# A nanobody interface on a bacterial BrnT toxin

The nanobody covered a mixed surface of a bacterial BrnT family toxin: the N-terminal segment, an acidic loop, and hydrophobic side chains from nearby helices and strands. Every structure and binding outcome below came from computation, and none was measured.

Target: MKEIIFEWDENKNQLNKVKHRIDFEEAKTVFYDDDAILFDDPDHSLEEERFLILGITEHDKLCIVSHCYRGEDNIIRIISARKATKNETKTYIRFAGGGRL

Starting nanobody: QVQLQESGGGLVQAGGSLRLSCATSTHTLSTYNMAWFRQAPGKEREFVAVLRALGGTTDYANSVKNRFTISRDNAKNTVYLQMNSLKPEDTAVYYCAALSKLVLDYTPENVKNWGQGTQVTVSS

Structure prediction before any mutation:
């Protein structure tokens, strides 16, 4: 049975924790938000297409998580995470409701 | 809320083709795995095809590989199932379904939302 696997660069994880106060262990919980919204990320390398997911972490923070897919799309590599902007928050509330925010 | 509305079913001769459509709510295609299931008389609902939210890849039941194609039109919030080389065994009610984005086991028990279904009848 194929399962979803999360991975990341631990140095990037530590930098993200310092800069954004969000580590990648928390960021991965956004993927378990059934109301999370996926977008293409226009800033990507030539060899790896990147995506954004907007959703709520297990600690009720609304975050944007940049990621890419590996394997047969069962491996999610987390690249960075940050708190959502005001406009991104409006987008999420419009489609998912604001109950947890 | 997620809303799923199928159309395009009908009667077709064996060897023919049909295209099913599933109109979805705004952002549904950006949120859920979108799948087609089918239910023949006296049988359980069975998986046909999925278009994954994560990565945008597809998967198919062995019985329909190379004959059916799942696709989407994001501008129209619509998922399609192109069915070619139809066989009498494909006769069923076809259901559009939404599953959580992390689900990789495409069973009826994991479906969050069902459409109402559209009848496809393939005569010999």

Numbering is sequential along each chain, without an antibody scheme. Substitutions were always in the nanobody, and each variant was compared with the parent, the best design up to that point.

## The hydrophobic contacts of CDR2 and CDR3

The first variant combined Leu54 to Met, Thr57 to Asp and Leu102 to Glu. Leu54 had packed against target Phe31, Leu38 and Tyr69, Thr57 had hydrogen-bonded to target Asp73, and Leu102 had touched target Ile4, Phe31 and Tyr32. Predicted affinity seemed far lower, and no reliable pose emerged. Carboxylates probably suited neither a greasy patch nor an acidic partner.

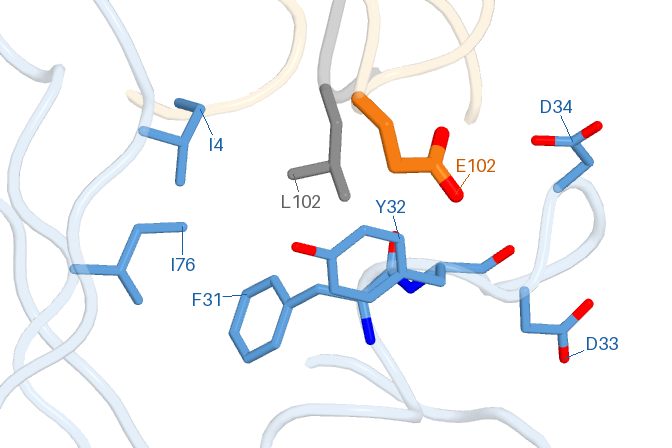
Leu102 to Glu, overlaid on the parent's pose near target Ile4, Phe31 and Tyr32, with the old side chain gray, the new orange and target residues blue. These views use one predicted model apiece and draw its polar contacts as dashes; the text follows the consensus of the predictions, so the two can differ.

Ala53 to Leu, Gly56 to Arg and Leu102 to Ala were examined next. Ala53 had grazed target Leu38, Gly56 had lacked a steady partner, and Leu102 had occupied the hydrophobic patch. Predicted binding was essentially unaffected, and the parent stayed. Leu53 reached target Tyr69 and Asp73, and Arg56 formed salt bridges with target Asp40 and Glu49, perhaps offsetting Ala102, which retained only target Tyr32.

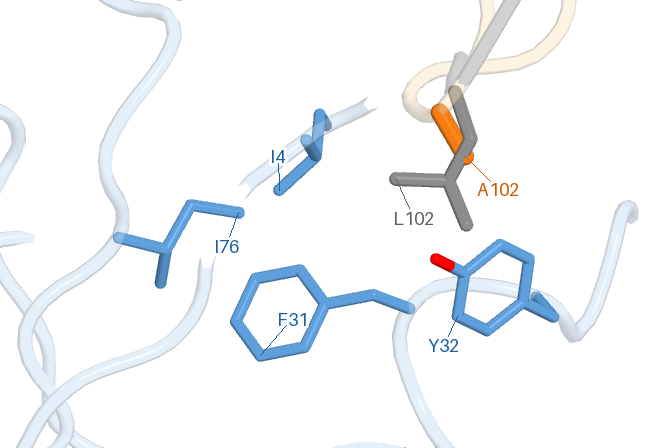
Leu102 to Ala beside target Ile4, Phe31 and Tyr32.

His27 to Ile and Leu104 to Ser replaced residues lying against target Phe95 and target Lys2, Glu3 and Ile4, respectively. They left the modelled hold much looser, without a dependable pose. Serine may have been too small and polar to cover the N-terminal segment.

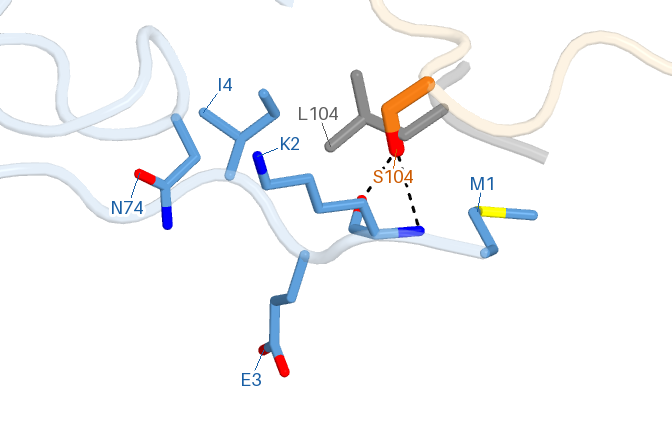
Leu104 to Ser beside target Lys2, Glu3 and Ile4.

Ser30 to Asn, at a backbone hydrogen bond with target Leu38, accompanied Ala53 to Leu and Leu102 to Val, at the contacts already described. Predicted affinity appeared higher, and this variant became the parent. Asn30 met target Phe95 and Leu53 packed against target Leu38. Val102 touched target Phe31 and Tyr32 and made a backbone hydrogen bond with target Ile4. Closer hydrophobic fit plausibly helped, though no substitution was isolated.

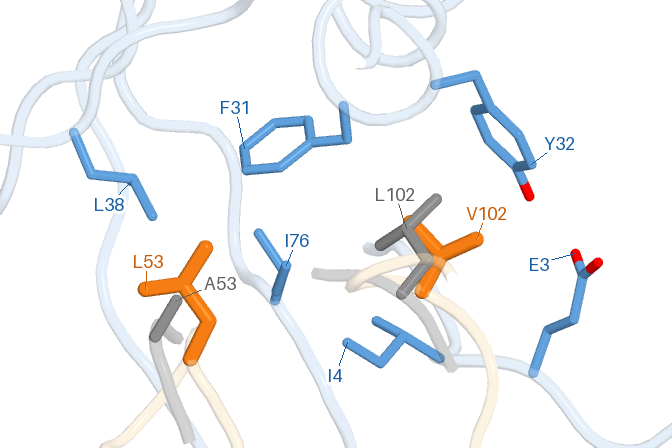
Leu102 to Val and Ala53 to Leu among target Ile4, Phe31, Tyr32 and Leu38.

## CDR2 and the surface around target Tyr69

Leu54 to Met was examined with Asp105 to Tyr. Leu54 had by now added target Ile4 to its partners, and Asp105 had shared a backbone hydrogen bond with target Lys2. Computed binding was greatly diminished. Met54 kept only target Phe31 and Tyr69, while Tyr105 merely brushed target Met1. Lost packing or the lost hydrogen bond could have been responsible.

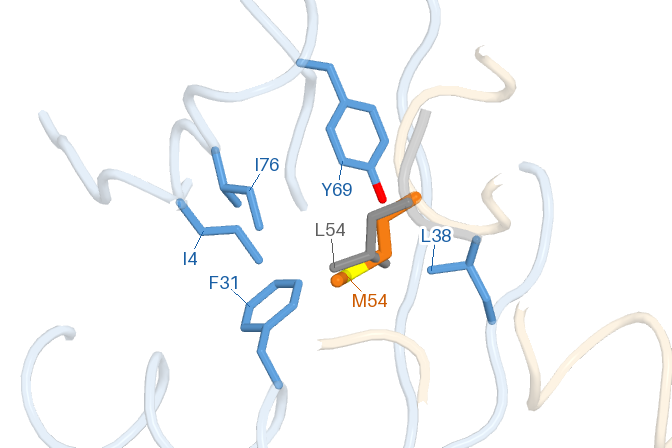
Leu54 to Met among target Ile4, Phe31, Leu38 and Tyr69.

Arg52 to Ser and Gly55 to Asn altered residues that had only skimmed the target, at Glu72 and at Tyr69 and Asp73, respectively. The predicted hold became far looser. Ser52 had no steady partner, and Asn55 hydrogen-bonded to the backbone of target Asp73. These contacts explained little, although removing a positive charge near acidic residues may have mattered.

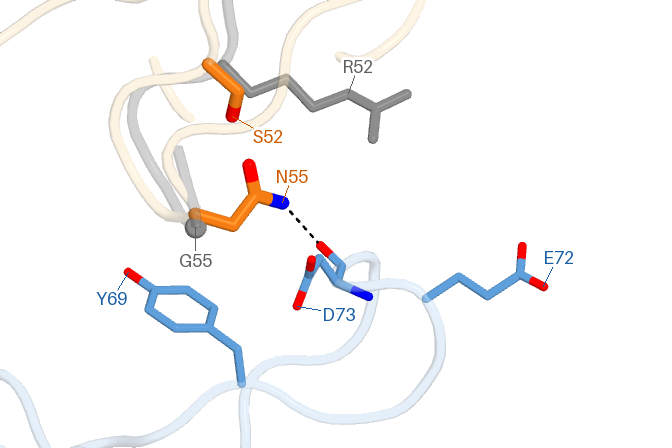
Gly55 to Asn and Arg52 to Ser near target Tyr69, Glu72 and Asp73.

Leu54 to Asn and Gly55 to Leu changed the well-packed leucine and its lightly engaged neighbour. Predicted affinity seemed lower. Asn54 retained only target Tyr69, while Leu55 reached target Phe51, Tyr69 and Asp73, so the added bulk may have partly replaced the lost packing.

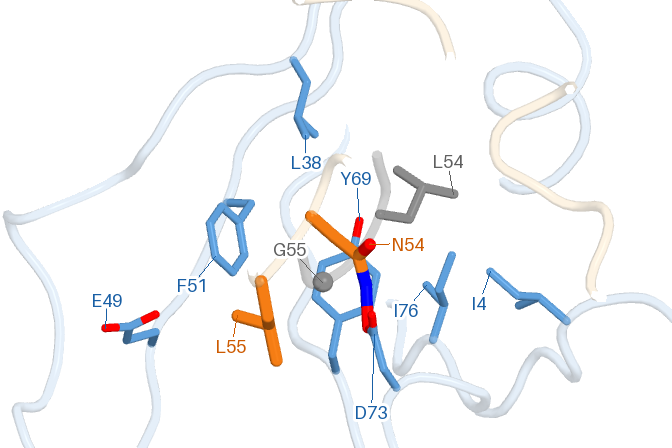
Leu54 to Asn and Gly55 to Leu near target Leu38, Phe51 and Tyr69.

Leu54 to Ala was examined alongside Val103 to Leu, where valine had touched target Met1. Modelled binding was sharply diminished. Leu103 added target Glu3, but Ala54 touched only target Phe51 and Tyr69. A methyl group was probably too short to span the leucine's site.

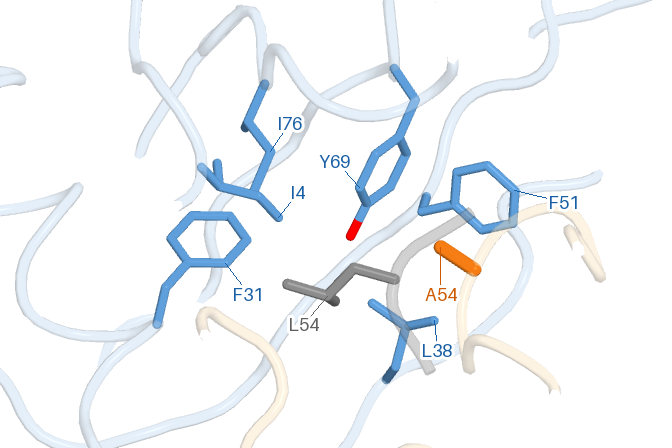
Leu54 to Ala among target Phe31, Leu38, Phe51 and Tyr69.

## CDR1 and the central contacts

Thr31 to Trp and Arg52 to Ala replaced a hydrogen-bond partner of the target Asp34 backbone and the arginine near target Glu72. They left the computed hold much looser. Trp31 lay against target Phe95 instead, and Ala52 made no lasting contact. The lost hydrogen bond or the lost charge might have accounted for this.

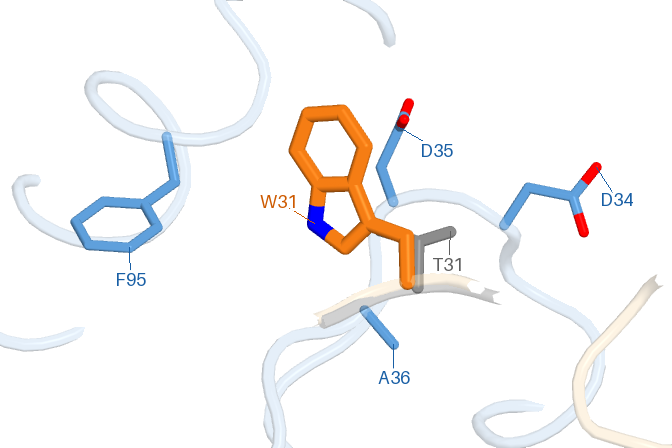
Thr31 to Trp near target Asp34, Asp35 and Phe95.

Nanobody Tyr32 to Arg, at a glancing contact with target Asp34, was paired with Val102 to Ser, on the hydrophobic patch. Predicted affinity appeared far lower, and no pose was convincing. A hydroxyl was probably a poor match for the patch's aromatic rings.

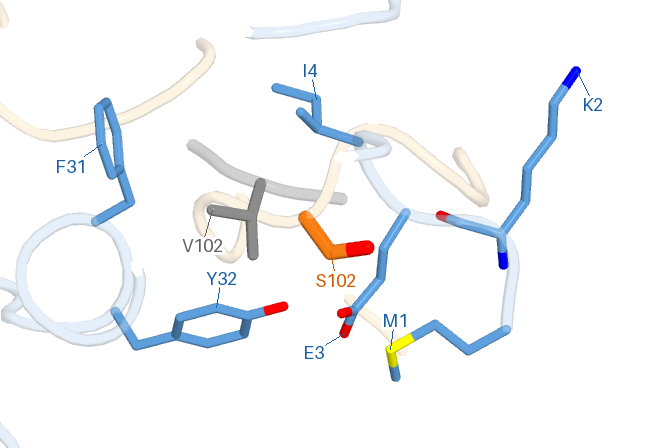
Val102 to Ser, overlaid on the parent's pose near target Ile4, Phe31 and Tyr32.

His27 to Gln and Asn30 to Val were examined together. Both original residues had touched target Phe95, and His27 had hydrogen-bonded to target Asp35. Predicted binding was diminished. Both replacements still met Phe95, but Gln27 hydrogen-bonded to its backbone instead, possibly weakening attachment to the acidic loop.

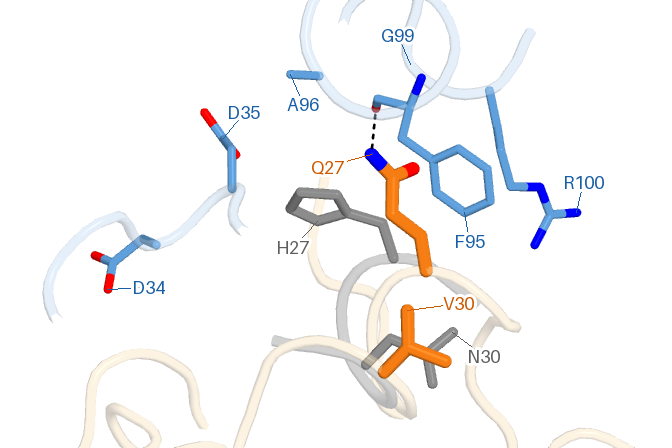
His27 to Gln and Asn30 to Val near target Asp35 and Phe95.

His27 to Gln recurred with Val102 to Ala, which shortened the side chain against target Phe31 and Tyr32. The modelled hold became far looser. Gln27 behaved as before, while Ala102 lost target Phe31 and the backbone bond to target Ile4. Alanine probably underfilled the patch, here without the Arg56 salt bridges that accompanied it earlier.

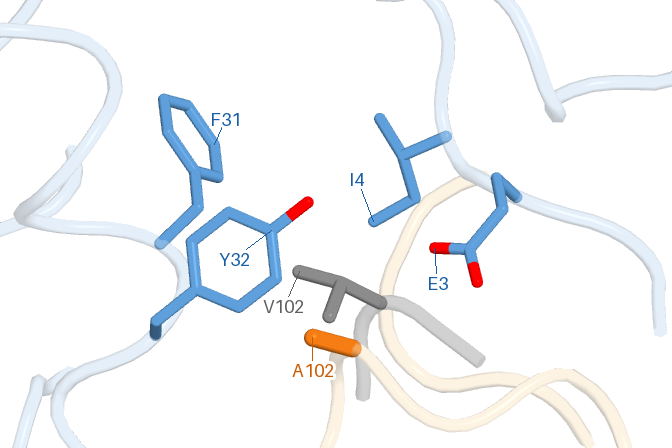
Val102 to Ala beside target Ile4, Phe31 and Tyr32.

Leu54 to Asp and Gly55 to Asn placed polar groups where leucine had packed extensively and glycine had grazed the target. Computed affinity seemed much lower, with no trustworthy pose. Burying a charge among hydrophobic residues was the likeliest cost.

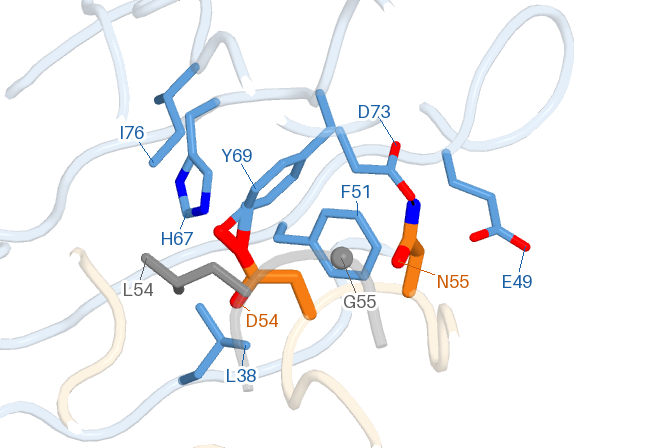
Leu54 to Asp and Gly55 to Asn near target Leu38, Tyr69 and Asp73.

## The flanks of the interface

Nanobody Tyr32 to Leu and Val103 to Asp were examined at peripheral contacts with target Asp34 and Met1, respectively. Predicted binding was enhanced, and the variant became the parent. Leu32 still only brushed Asp34, and Asp103 had no steady partner, so neither explained the gain directly. CDR1 may have settled better, since Asn30 gained a backbone hydrogen bond with target Leu38 and Thr31 reached target Ile37.

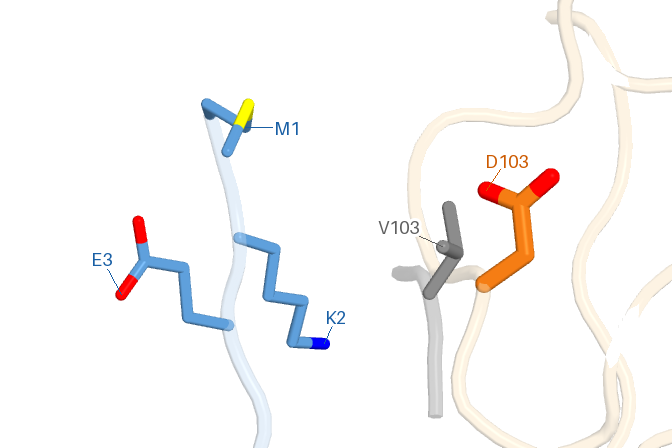
Val103 to Asp near target Met1, Lys2 and Glu3.

Thr31 to Ser and Gly55 to Phe replaced a threonine against target Ile37 and Phe95 and a glycine scarcely reaching target Tyr69. They left the predicted hold tighter, and both were carried forward. Ser31 only skimmed the acidic loop, while His27 engaged target Asp35 and Ile37. Phe55 packed against target Ile4, Tyr69 and Asp73 through Ile76. The ring probably filled unused space, although its effect was not separated from the serine's.

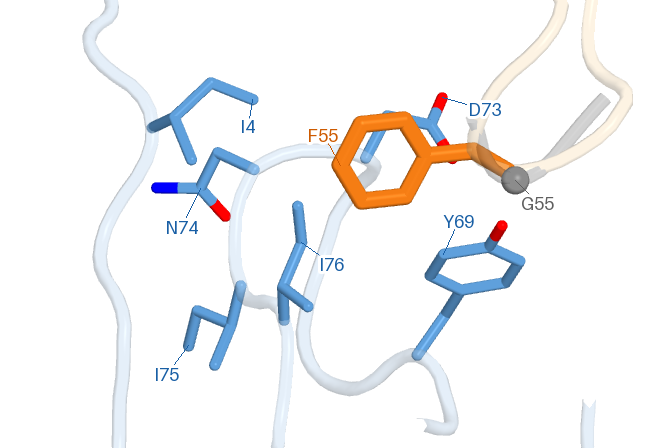
Gly55 to Phe among target Ile4, Tyr69, Asp73, Asn74, Ile75 and Ile76.

Asn30 to Ser, Leu32 to Tyr and Arg52 to Ile altered, in turn, the backbone partner of target Leu38, a contact with target Asp34 and what had become a salt bridge with target Asp73. Predicted affinity appeared far lower, and no reliable pose was found. Serine and tyrosine had both been accommodated in the starting design, which cast suspicion on the arginine's removal.

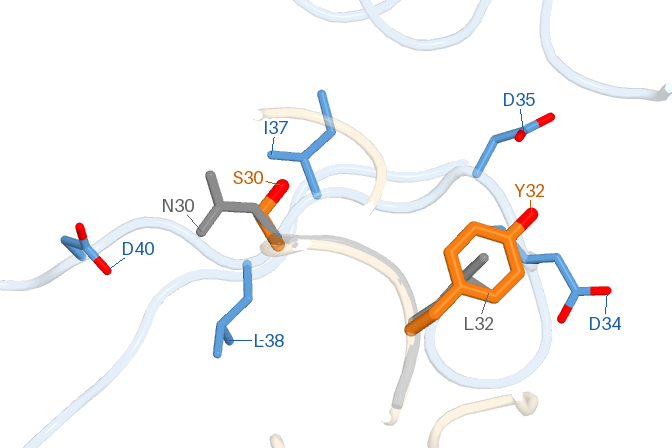
Asn30 to Ser and Leu32 to Tyr, overlaid on the parent's pose near target Asp34 and Leu38.

## What this surface asked of a binder

The best design carried Ser30 to Asn, Thr31 to Ser, Tyr32 to Leu, Ala53 to Leu, Gly55 to Phe, Leu102 to Val and Val103 to Asp. It was predicted to bind far better than the starting nanobody, with a confidently modelled interface.

Final nanobody: QVQLQESGGGLVQAGGSLRLSCATSTHTLNSLNMAWFRQAPGKEREFVAVLRLLFGTTDYANSVKNRFTISRDNAKNTVYLQMNSLKPEDTAVYYCAALSKVDLDYTPENVKNWGQGTQVTVSS

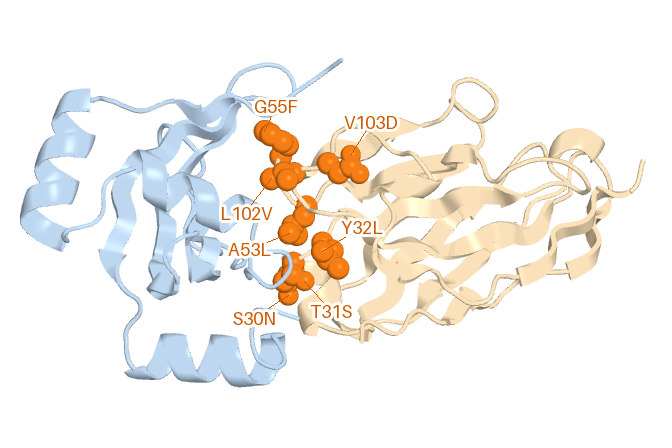
The final complex, with the target pale blue, the nanobody pale orange and side chains differing from the start as orange spheres.

The predictions favored a hydrophobic centre: nanobody Leu53, Leu54, Phe55 and Val102 over target Ile4, Phe31, Tyr32, Leu38, Tyr69 and Ile76, with nanobody Leu104 along the N-terminal segment. Around it they favored polar and basic partners for the acidic loops. Nanobody His27 met target Asp35, Lys101 the backbone of target Asp33, and Lys112 target Asp34, while Arg52 and Thr57 shared target Asp73.

Although substitutions were never tested singly, every variant that replaced Leu54, Arg52 or His27 was predicted to bind less well. The predictions thus favored keeping these three, avoiding polar or charged side chains at position 102, and pairing an aromatic ring at position 55 with an intact Leu54.